# Reshaping a nanobody's interface with a Bacillota phosphatase-domain protein

The target was a tyrosine specific protein phosphatases domain-containing protein from Bacillota.

Target sequence: MFEPQWVIPGVLARSARPGRALGPYAEAPREEVDSWLAVLKEMGIRSIICLLDDKHLCLYKDLPEGLVEYYRACGFNAAHIMVRDPVLGGVVTDEALQKVWMAYQEMPKPVLIHCSAGRDRTGKAIDYILKMMERKQQKQ

Starting nanobody, numbered sequentially along the chain: QLQLVESGGGLVQAGGSMRLSCAASGSSTSYVNGWHRQAPGKQRELVAAIFLDITYLDDSVKGRFTISRDNTKNTVYLQMNSLKVEDTAVYYCARRSITHGGKEYWGQGTQVTVSS

Predicted starting complex, target first:
């Protein structure tokens, strides 16, 4: 499980979902989300890409507007690009990765990306972003 | 398998300059490159990083240090100017692979000592 941390300092970060330390499917109270968002504000994060599926989003019952809308209410730019948990048979599709790349390009930096543990889905999204950044640089 | 070798450390007077090099051998994969330092009794801290044309410098070294790379030599440089006694530390280069999960590779460290 990943605590909030830089991939590219000041530009791109990764994390587990807020409250993940309580357990993979543990409900997360609003206080856990607020503590996590405070860390992101200290890091200067401007934007959040959430890769959670509905099963994990249901774990935020204290947030009536839902997790992603709560990010926006707290002053973050937010995008939700749902990717089913690979443990449950989900596959990170090329379409999902393309959506992540498009969102990343449009959003104010720094951008933080998270799934549940911040490892599998987030790792693939980060790898794709870094590859696409490299390809864009080579075309210049 | 990637191996990282730091060089260029040593003793320097305050106000002086020094350049550290981090040469990589092995298969070439795109990496996020960084320099870290660990002063006596302190935790290791990120000093500088580079990915493509994007650079990062810690606030404590902005205006004094520059990070750059030479892709033809597979080498990353840390140019350190206007050195201060508080810059005394072991400097480590690190690289993070852009593959899924990203493996981190660390050099052995090179001592930089700044005398007053």
């Amino acid at each position: 499980m990943f605590e909030p941390q830089w991939v590219i300092p000041g530009v791109l970060a990764r994390s587990a979902r807020p409250g993940r330390a309580l357990g993979p499917y543990a409900e997360a109270p609003r206080e856990e989300v607020d503590s996590w968002l405070a860390v992101l504000k200290e890091m200067g994060i401007r934007s959040i890409i959430c890769l959670l599926d509905d099963k994990h989003l249901c774990l935020y019952k204290d947030l009536p507007e839902g997790l992603v809308e709560y990010y926006r209410a707290c002053g973050f730019n937010a995008a939700h690009i749902m990717v089913r948990d690979p443990v449950l048979g989900g596959v990170v599709t090329d379409e999902a990765l393309q959506k992540v790349w498009m969102a990343y390009q449009e959003m104010p930096k720094p951008v933080l990306i998270h799934c549940s543990a911040g490892r599998d889905r987030t790792g693939k999204a980060i790898d794709y972003i870094l590859k696409m950044m490299e390809r864009k640089q080579q075309k210049q | 398998q990637l191996q990282l070798v730091e060089s260029g450390g040593g003793l320097v007077q305050a106000g002086g300059s020094m350049r550290l090099s981090c040469a990589a051998s092995g298969s070439s994969t795109s990496y996020v490159n960084g320099w870290h330092r660990q002063a006596p009794g302190k935790q290791r801290e990120l000093v500088a990083a580079i990915f493509l044309d994007i650079t990062y410098l810690d606030d404590s070294v902005k205006g004094r240090f520059t990070i750059s790379r030479d892709n033809t030599k597979n080498t990353v440089y840390l140019q350190m100017n206007s050195l201060k006694v508080e810059d005394t530390a072991v400097y480590y280069c690190a690289r993070r692979s852009i593959t899924h999960g990203g493996k981190e590779y660390w050099g052995q460290g090179t001592q930089v000592t700044v005398s007053s």

Every structure and binding effect described here was predicted by computer rather than measured.

## CDR1, CDR2 and the start of CDR3

The first step made two substitutions in the nanobody's CDR2, F51Y and L52F, and computed binding went down sharply. F51 had rested against target I8, L130 and M133, and L52 against target M133, E134 and Q137. The variant could not be placed reliably. A rigid ring may have fitted poorly in the leucine's space, though the two changes were not separated. The starting design remained the parent.

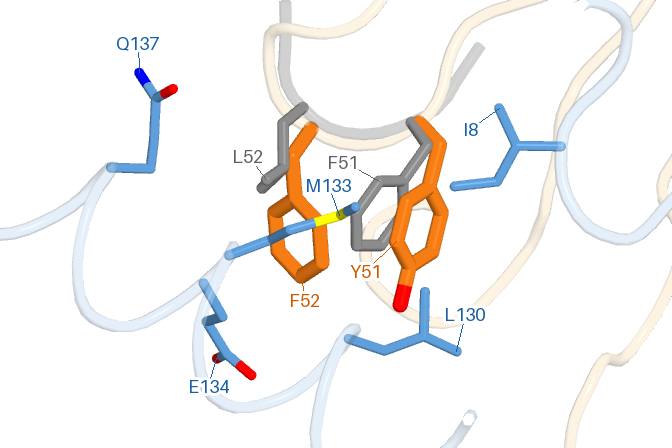
F51Y and L52F are shown with old side chains in gray, new ones in orange, and target I8, L130, M133, E134 and Q137 in blue. Dashes in these pictures mark polar contacts in a single prediction; the text follows the consensus of the predictions, so the two can differ.

Pairing F51Y with S30G in CDR1 sent computed binding up. Glycine gave up the serine's hydrogen bond to target E134, while Y51 stayed against target I8 and L130 but left M133. Elsewhere, binder V32 met target P9, and binder R96 formed a hydrogen bond to the backbone of target V7. Tyrosine was thus acceptable at 51, which cast suspicion on L52F in the previous step. This variant became the parent.

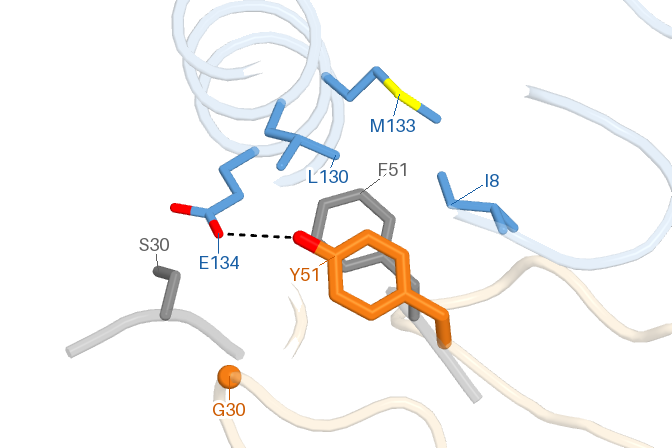
F51Y and S30G appear with target I8, L130, M133 and E134.

With Y56L in CDR2 and R96W in CDR3, computed binding went far down. In the parent, Y56 had lain against target P9, and R96 had bonded to the backbone of target V7. Aromatic rings often pack well against proline, and arginine is a long, flexible hydrogen-bond donor, so either loss could have mattered. No dependable pose emerged, and both substitutions were dropped.

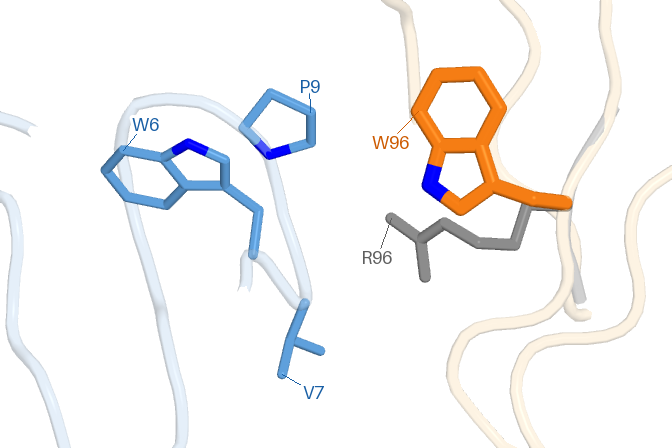
R96W is shown near target W6, V7 and P9, with the variant laid onto the parent's pose.

The CDR2 pair Y51A and D53R also drove computed binding steeply down. Alanine removed the ring that had covered target I8 and L130, and arginine reversed the charge of a residue lying against target Q137. Lost hydrophobic packing was a plausible cause, but the variant's placement was too uncertain to show it. The parent was kept.

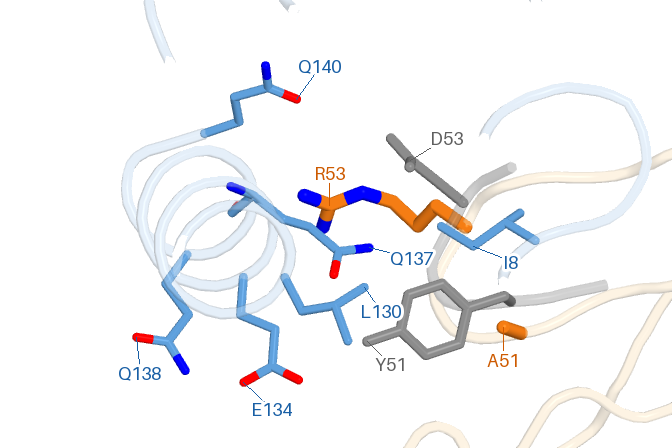
Y51A and D53R are overlaid on the parent's pose beside target I8, L130, E134 and Q137.

Computed binding went up with V32I in CDR1 and I98A in CDR3. Binder residue 32 switched from target P9 to I8, while the smaller residue 98 let go of target V7 but still touched L130. Binder Y51 also reached target M133. Enlarging one side chain while trimming another may have let the hydrophobic surfaces settle together, though neither change could be credited alone. Both were carried forward.

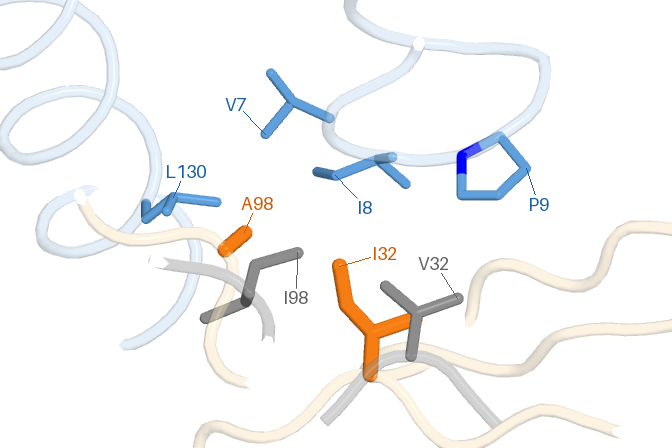
I98A and V32I are drawn with target V7, I8, P9 and L130.

Next came Y51F and I54T in CDR2, and computed binding went down by a wide margin. The parent's Y51 had contacted target I8, L130 and M133 and hydrogen-bonded to E134, while binder I54 had leaned on target M133. Phenylalanine lacked the hydroxyl for that bond, and threonine offered methionine less nonpolar surface. With no trustworthy pose, the cause stayed unresolved, and the pair was discarded.

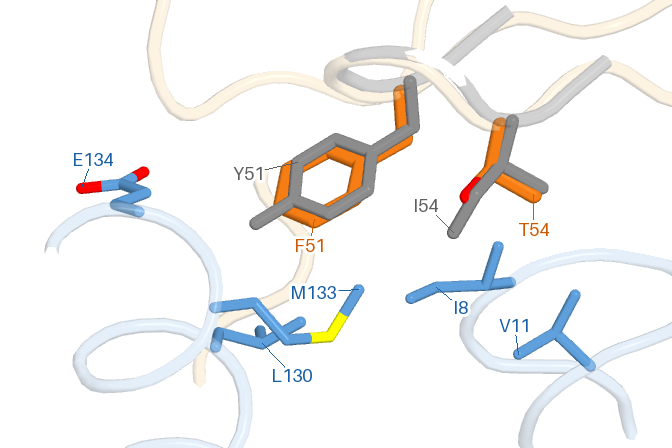
Y51F and I54T appear among target I8, V11, L130, M133 and E134.

## CDR3 and its neighbors across the target's strands and helix

When Y51F was combined with A98Y in CDR3, computed binding stayed about level. F51 kept the packing on target I8, L130 and M133 but lost the bond to E134. Y98 now bonded to that glutamate and spread over target D127, L130 and K131, perhaps compensating.

The nanobody also shifted. Its I32 moved from target I8 to L130, and its framework L46 left target P9. Binder R96 traded the backbone bond to target V7 for a salt bridge with D127, at the price of approaching the like-charged target R14. Gains and losses apparently balanced, and the parent stood.

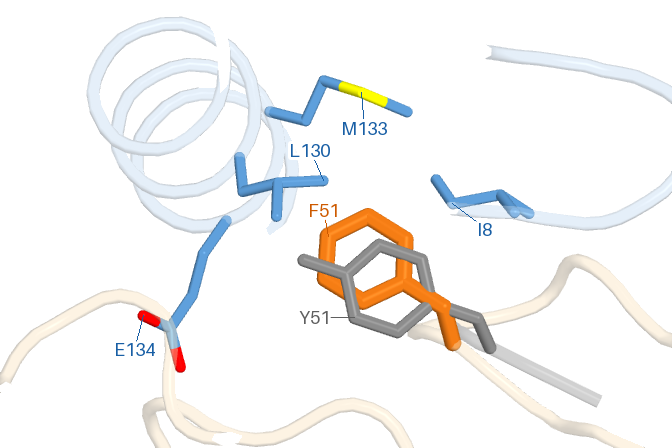
Y51F is shown against target I8, L130, M133 and E134.

I54L in CDR2 with H100F in CDR3 likewise left computed binding essentially unchanged. Binder residue 54 moved from target M133 to V11. H100 had only grazed target R14, G123 and D127, whereas phenylalanine lay against target F2. These new nonpolar contacts brought no evident net benefit, and neither substitution was retained.

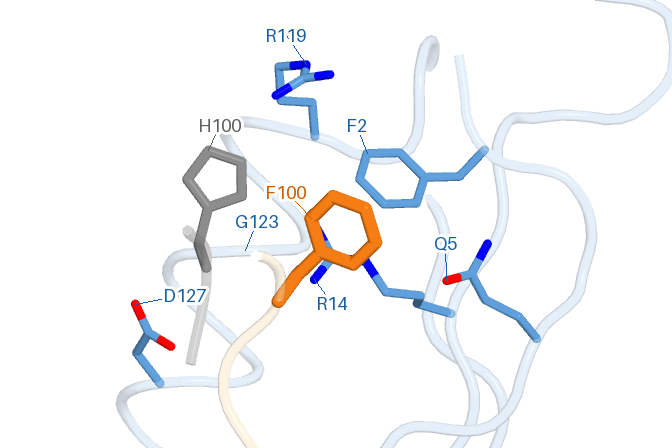
H100F is drawn with target residues including F2, R14, G123 and D127.

Reverting CDR1 with I32V, together with T99S in CDR3, moved computed binding up. V32 returned from target I8 to P9, and S99 brushed target D127 and L130 as lightly as threonine had. Next door, binder H100 gained a hydrogen bond to target R14. Removing threonine's methyl group may have let the loop adjust. Since both directions of the valine–isoleucine swap had now accompanied gains, neither residue was clearly preferred at 32. This design became the parent.

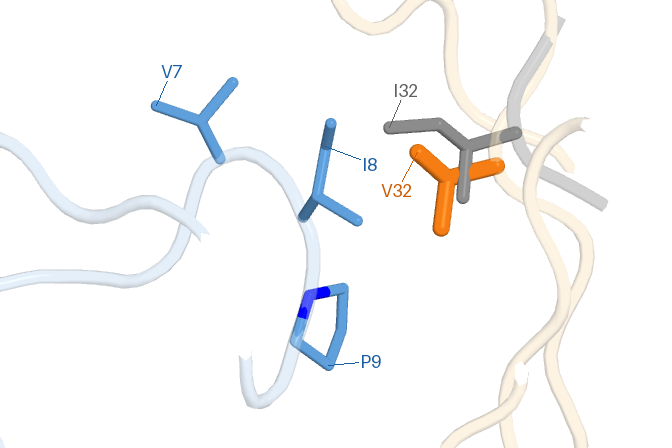
I32V appears beside target V7, I8 and P9.

Computed binding went down when R96W and S99G were introduced in CDR3. Tryptophan replaced the backbone bond to target V7 with packing on target P9, and binder V32 lost its own contact with that proline. G99 only skimmed target I126, D127 and L130, while binder H100 lost touch with target F2 and R14. The bulky ring seemed a poor exchange for arginine's bond, although glycine might also have loosened the loop. The parent was unchanged.

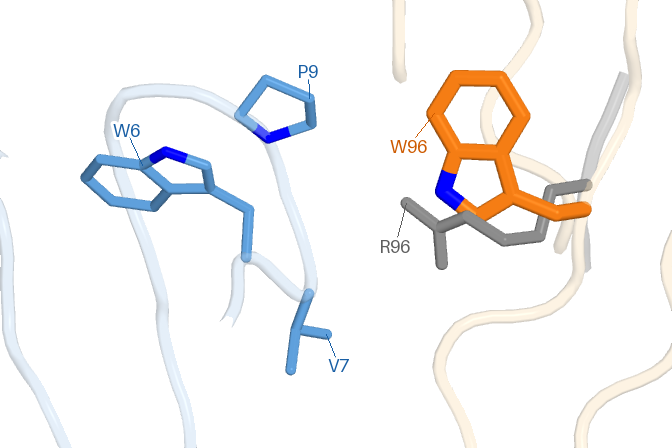
R96W is shown with target W6, V7 and P9.

The CDR2 substitutions I54Y and Y56T brought computed binding down heavily. Y54 kept target V11 and added M133. T56 lost the tyrosine's contact with target G10 but still touched P9 and bonded to its backbone. Binder V32 and D53 picked up target I8 and Q137, respectively, while binder H100 lost target F2 and R14. These mixed changes did not explain so large a fall, though losing the ring at 56 may have contributed. The pair was set aside.

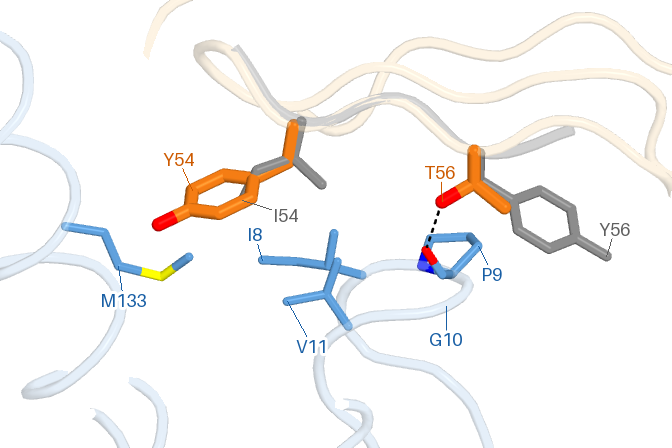
I54Y and Y56T are drawn among target I8, P9, G10, V11 and M133.

After R96S and S99D in CDR3, computed binding went down. The short serine made no lasting contact, so the bond to target V7 vanished. D99 remained at the fringe of target D127 and L130, putting one acidic group near another. Binder H100 turned from target F2 and R14 to pack against and bond with D127. Either the missing backbone bond or charge repulsion could have been responsible, and neither substitution was kept.

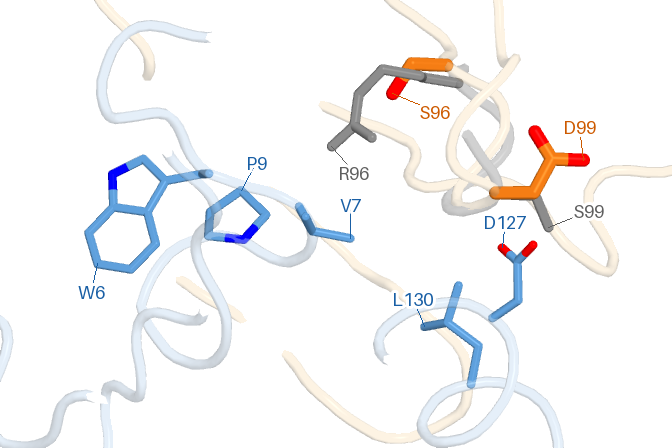
S99D and R96S appear with target W6, V7, P9, D127 and L130.

Combining R96W with its CDR3 neighbor S97K took computed binding down as well. W96 again exchanged the bond to target V7 for packing on P9. Binder V32 lost that proline, and binder H100 lost target F2 and R14. Residue 97 had no stable contact as either serine or lysine. Seeing the same losses with a different partner pointed toward tryptophan as the cause. The parent stayed in place.

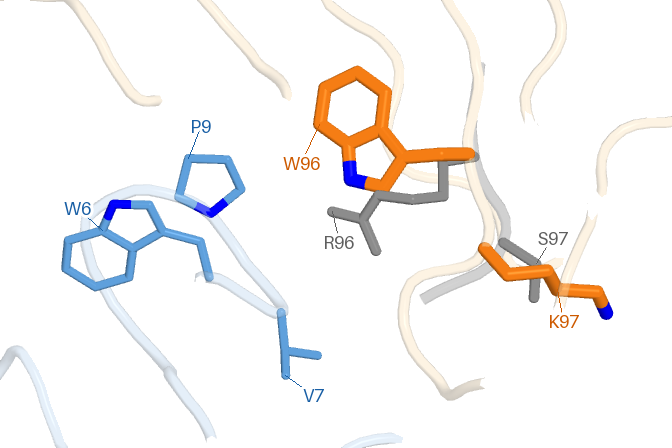
R96W and S97K are shown with target W6, V7 and P9.

## The helix face and the loop around target P9

L52G and Y56F in CDR2 pushed computed binding far down. Glycine erased the side chain that had fitted against target M133, E134 and Q137. Phenylalanine removed only the hydroxyl from a ring that had rested on target P9 and G10. The leucine's loss therefore looked the likelier cause, but no reliable pose was available to support this. Both changes were dropped.

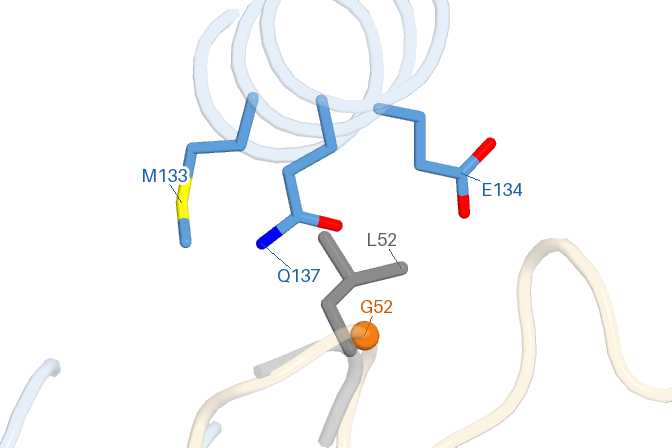
L52G is drawn beside target M133, E134 and Q137.

With S97K and S99M in CDR3, computed binding went up. K97 still made no steady contact, but M99 lay along target D127, L130 and K131, where serine had hardly reached the helix. Binder H100 gained a hydrogen bond to target D127 while leaving F2 and R14, and binder A98 released target L130. Methionine's long, flexible side chain plausibly suited the leucine and the nonpolar stem of the lysine on this helix, though an indirect contribution from K97 could not be excluded. Both substitutions entered the parent.

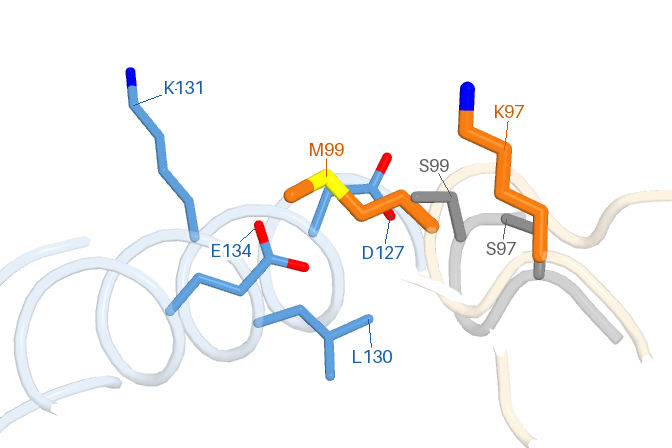
S99M and S97K appear with target D127, L130, K131 and E134.

Y56H in CDR2 with R96W in CDR3 sent computed binding down sharply. H56 touched target G10 as well as P9, and W96 again gave up the bond to target V7 for contact with P9. Binder I54 and A98 gained target M133 and L130, respectively. However, binder M99 lost target K131, and H100 lost its hydrogen bonds to target D127. Changes around the proline may have disturbed CDR3's hold on the helix. The parent was retained.

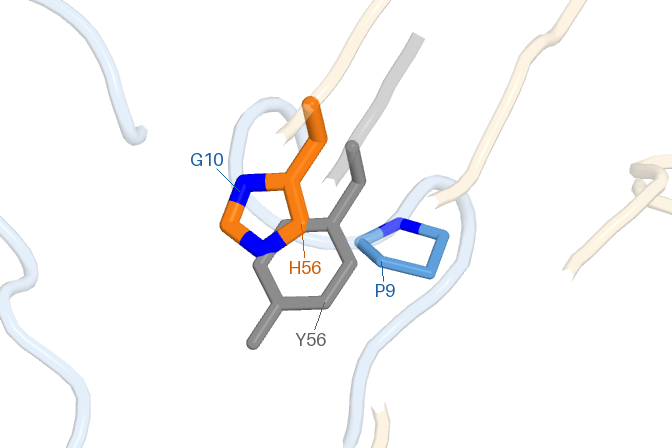
Y56H is shown next to target P9 and G10.

Computed binding also went steeply down for V32T in CDR1 with R96W. Threonine put a hydroxyl where valine had made nonpolar contact with target P9, and tryptophan replaced the arginine that had bonded to target V7. The variant had no convincing pose, so its contacts could not be read, and it was not adopted.

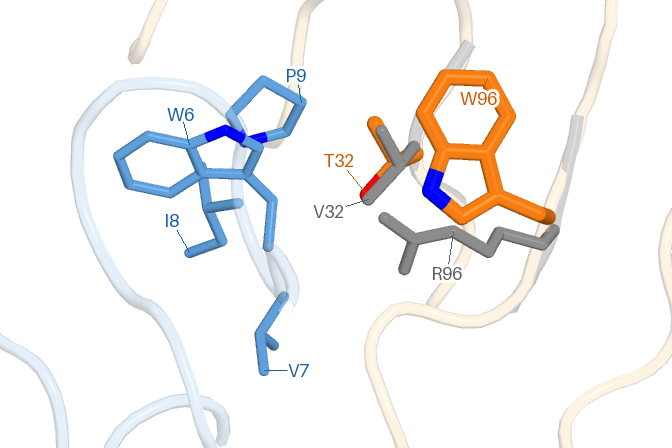
R96W and V32T are drawn with target W6, V7, I8 and P9.

## The interface as a whole

The best design carried S30G, F51Y, S97K, I98A and T99M, with position 32 back at its original valine. Its computed binding was far above that of the starting nanobody, and its interface was predicted with confidence.

Final sequence: QLQLVESGGGLVQAGGSMRLSCAASGSSTGYVNGWHRQAPGKQRELVAAIYLDITYLDDSVKGRFTISRDNTKNTVYLQMNSLKVEDTAVYYCARRKAMHGGKEYWGQGTQVTVSS

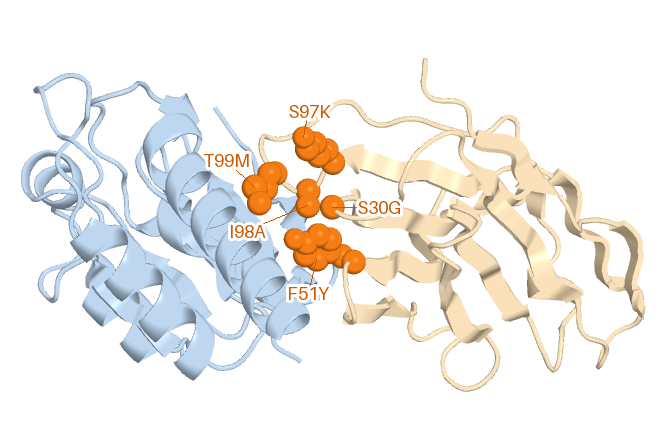
The whole final complex is shown with the target in pale blue, the binder in pale orange, and side chains that differ from the start as orange spheres.

At the target's strands and loop, the predictions favored surrounding P9 with nonpolar surface, supplied by binder V32, L46, A49 and the ring of Y56, with aliphatic I54 against target V11. They also favored arginine at binder 96, bonded to the backbone of target V7.

Along the helix, the preferred binder had tyrosine at 51, covering target I8 and L130 and bonding to E134, and leucine at 52 against target M133, E134 and Q137. In CDR3, a small residue at 98 accompanied a long, flexible methionine at 99 on target D127, L130 and K131, while histidine at 100 hydrogen-bonded to D127.

Because substitutions came in pairs, the warnings about single positions remained inferences. Computed binding went down in every variant that replaced binder L52, Y56 or R96, and in those that stripped the ring from 51 or put threonine at 32 or 54. Overall, the predictions favored preserving these anchors, avoiding tryptophan at 96 in particular, and extending CDR3's packing along the target's helix.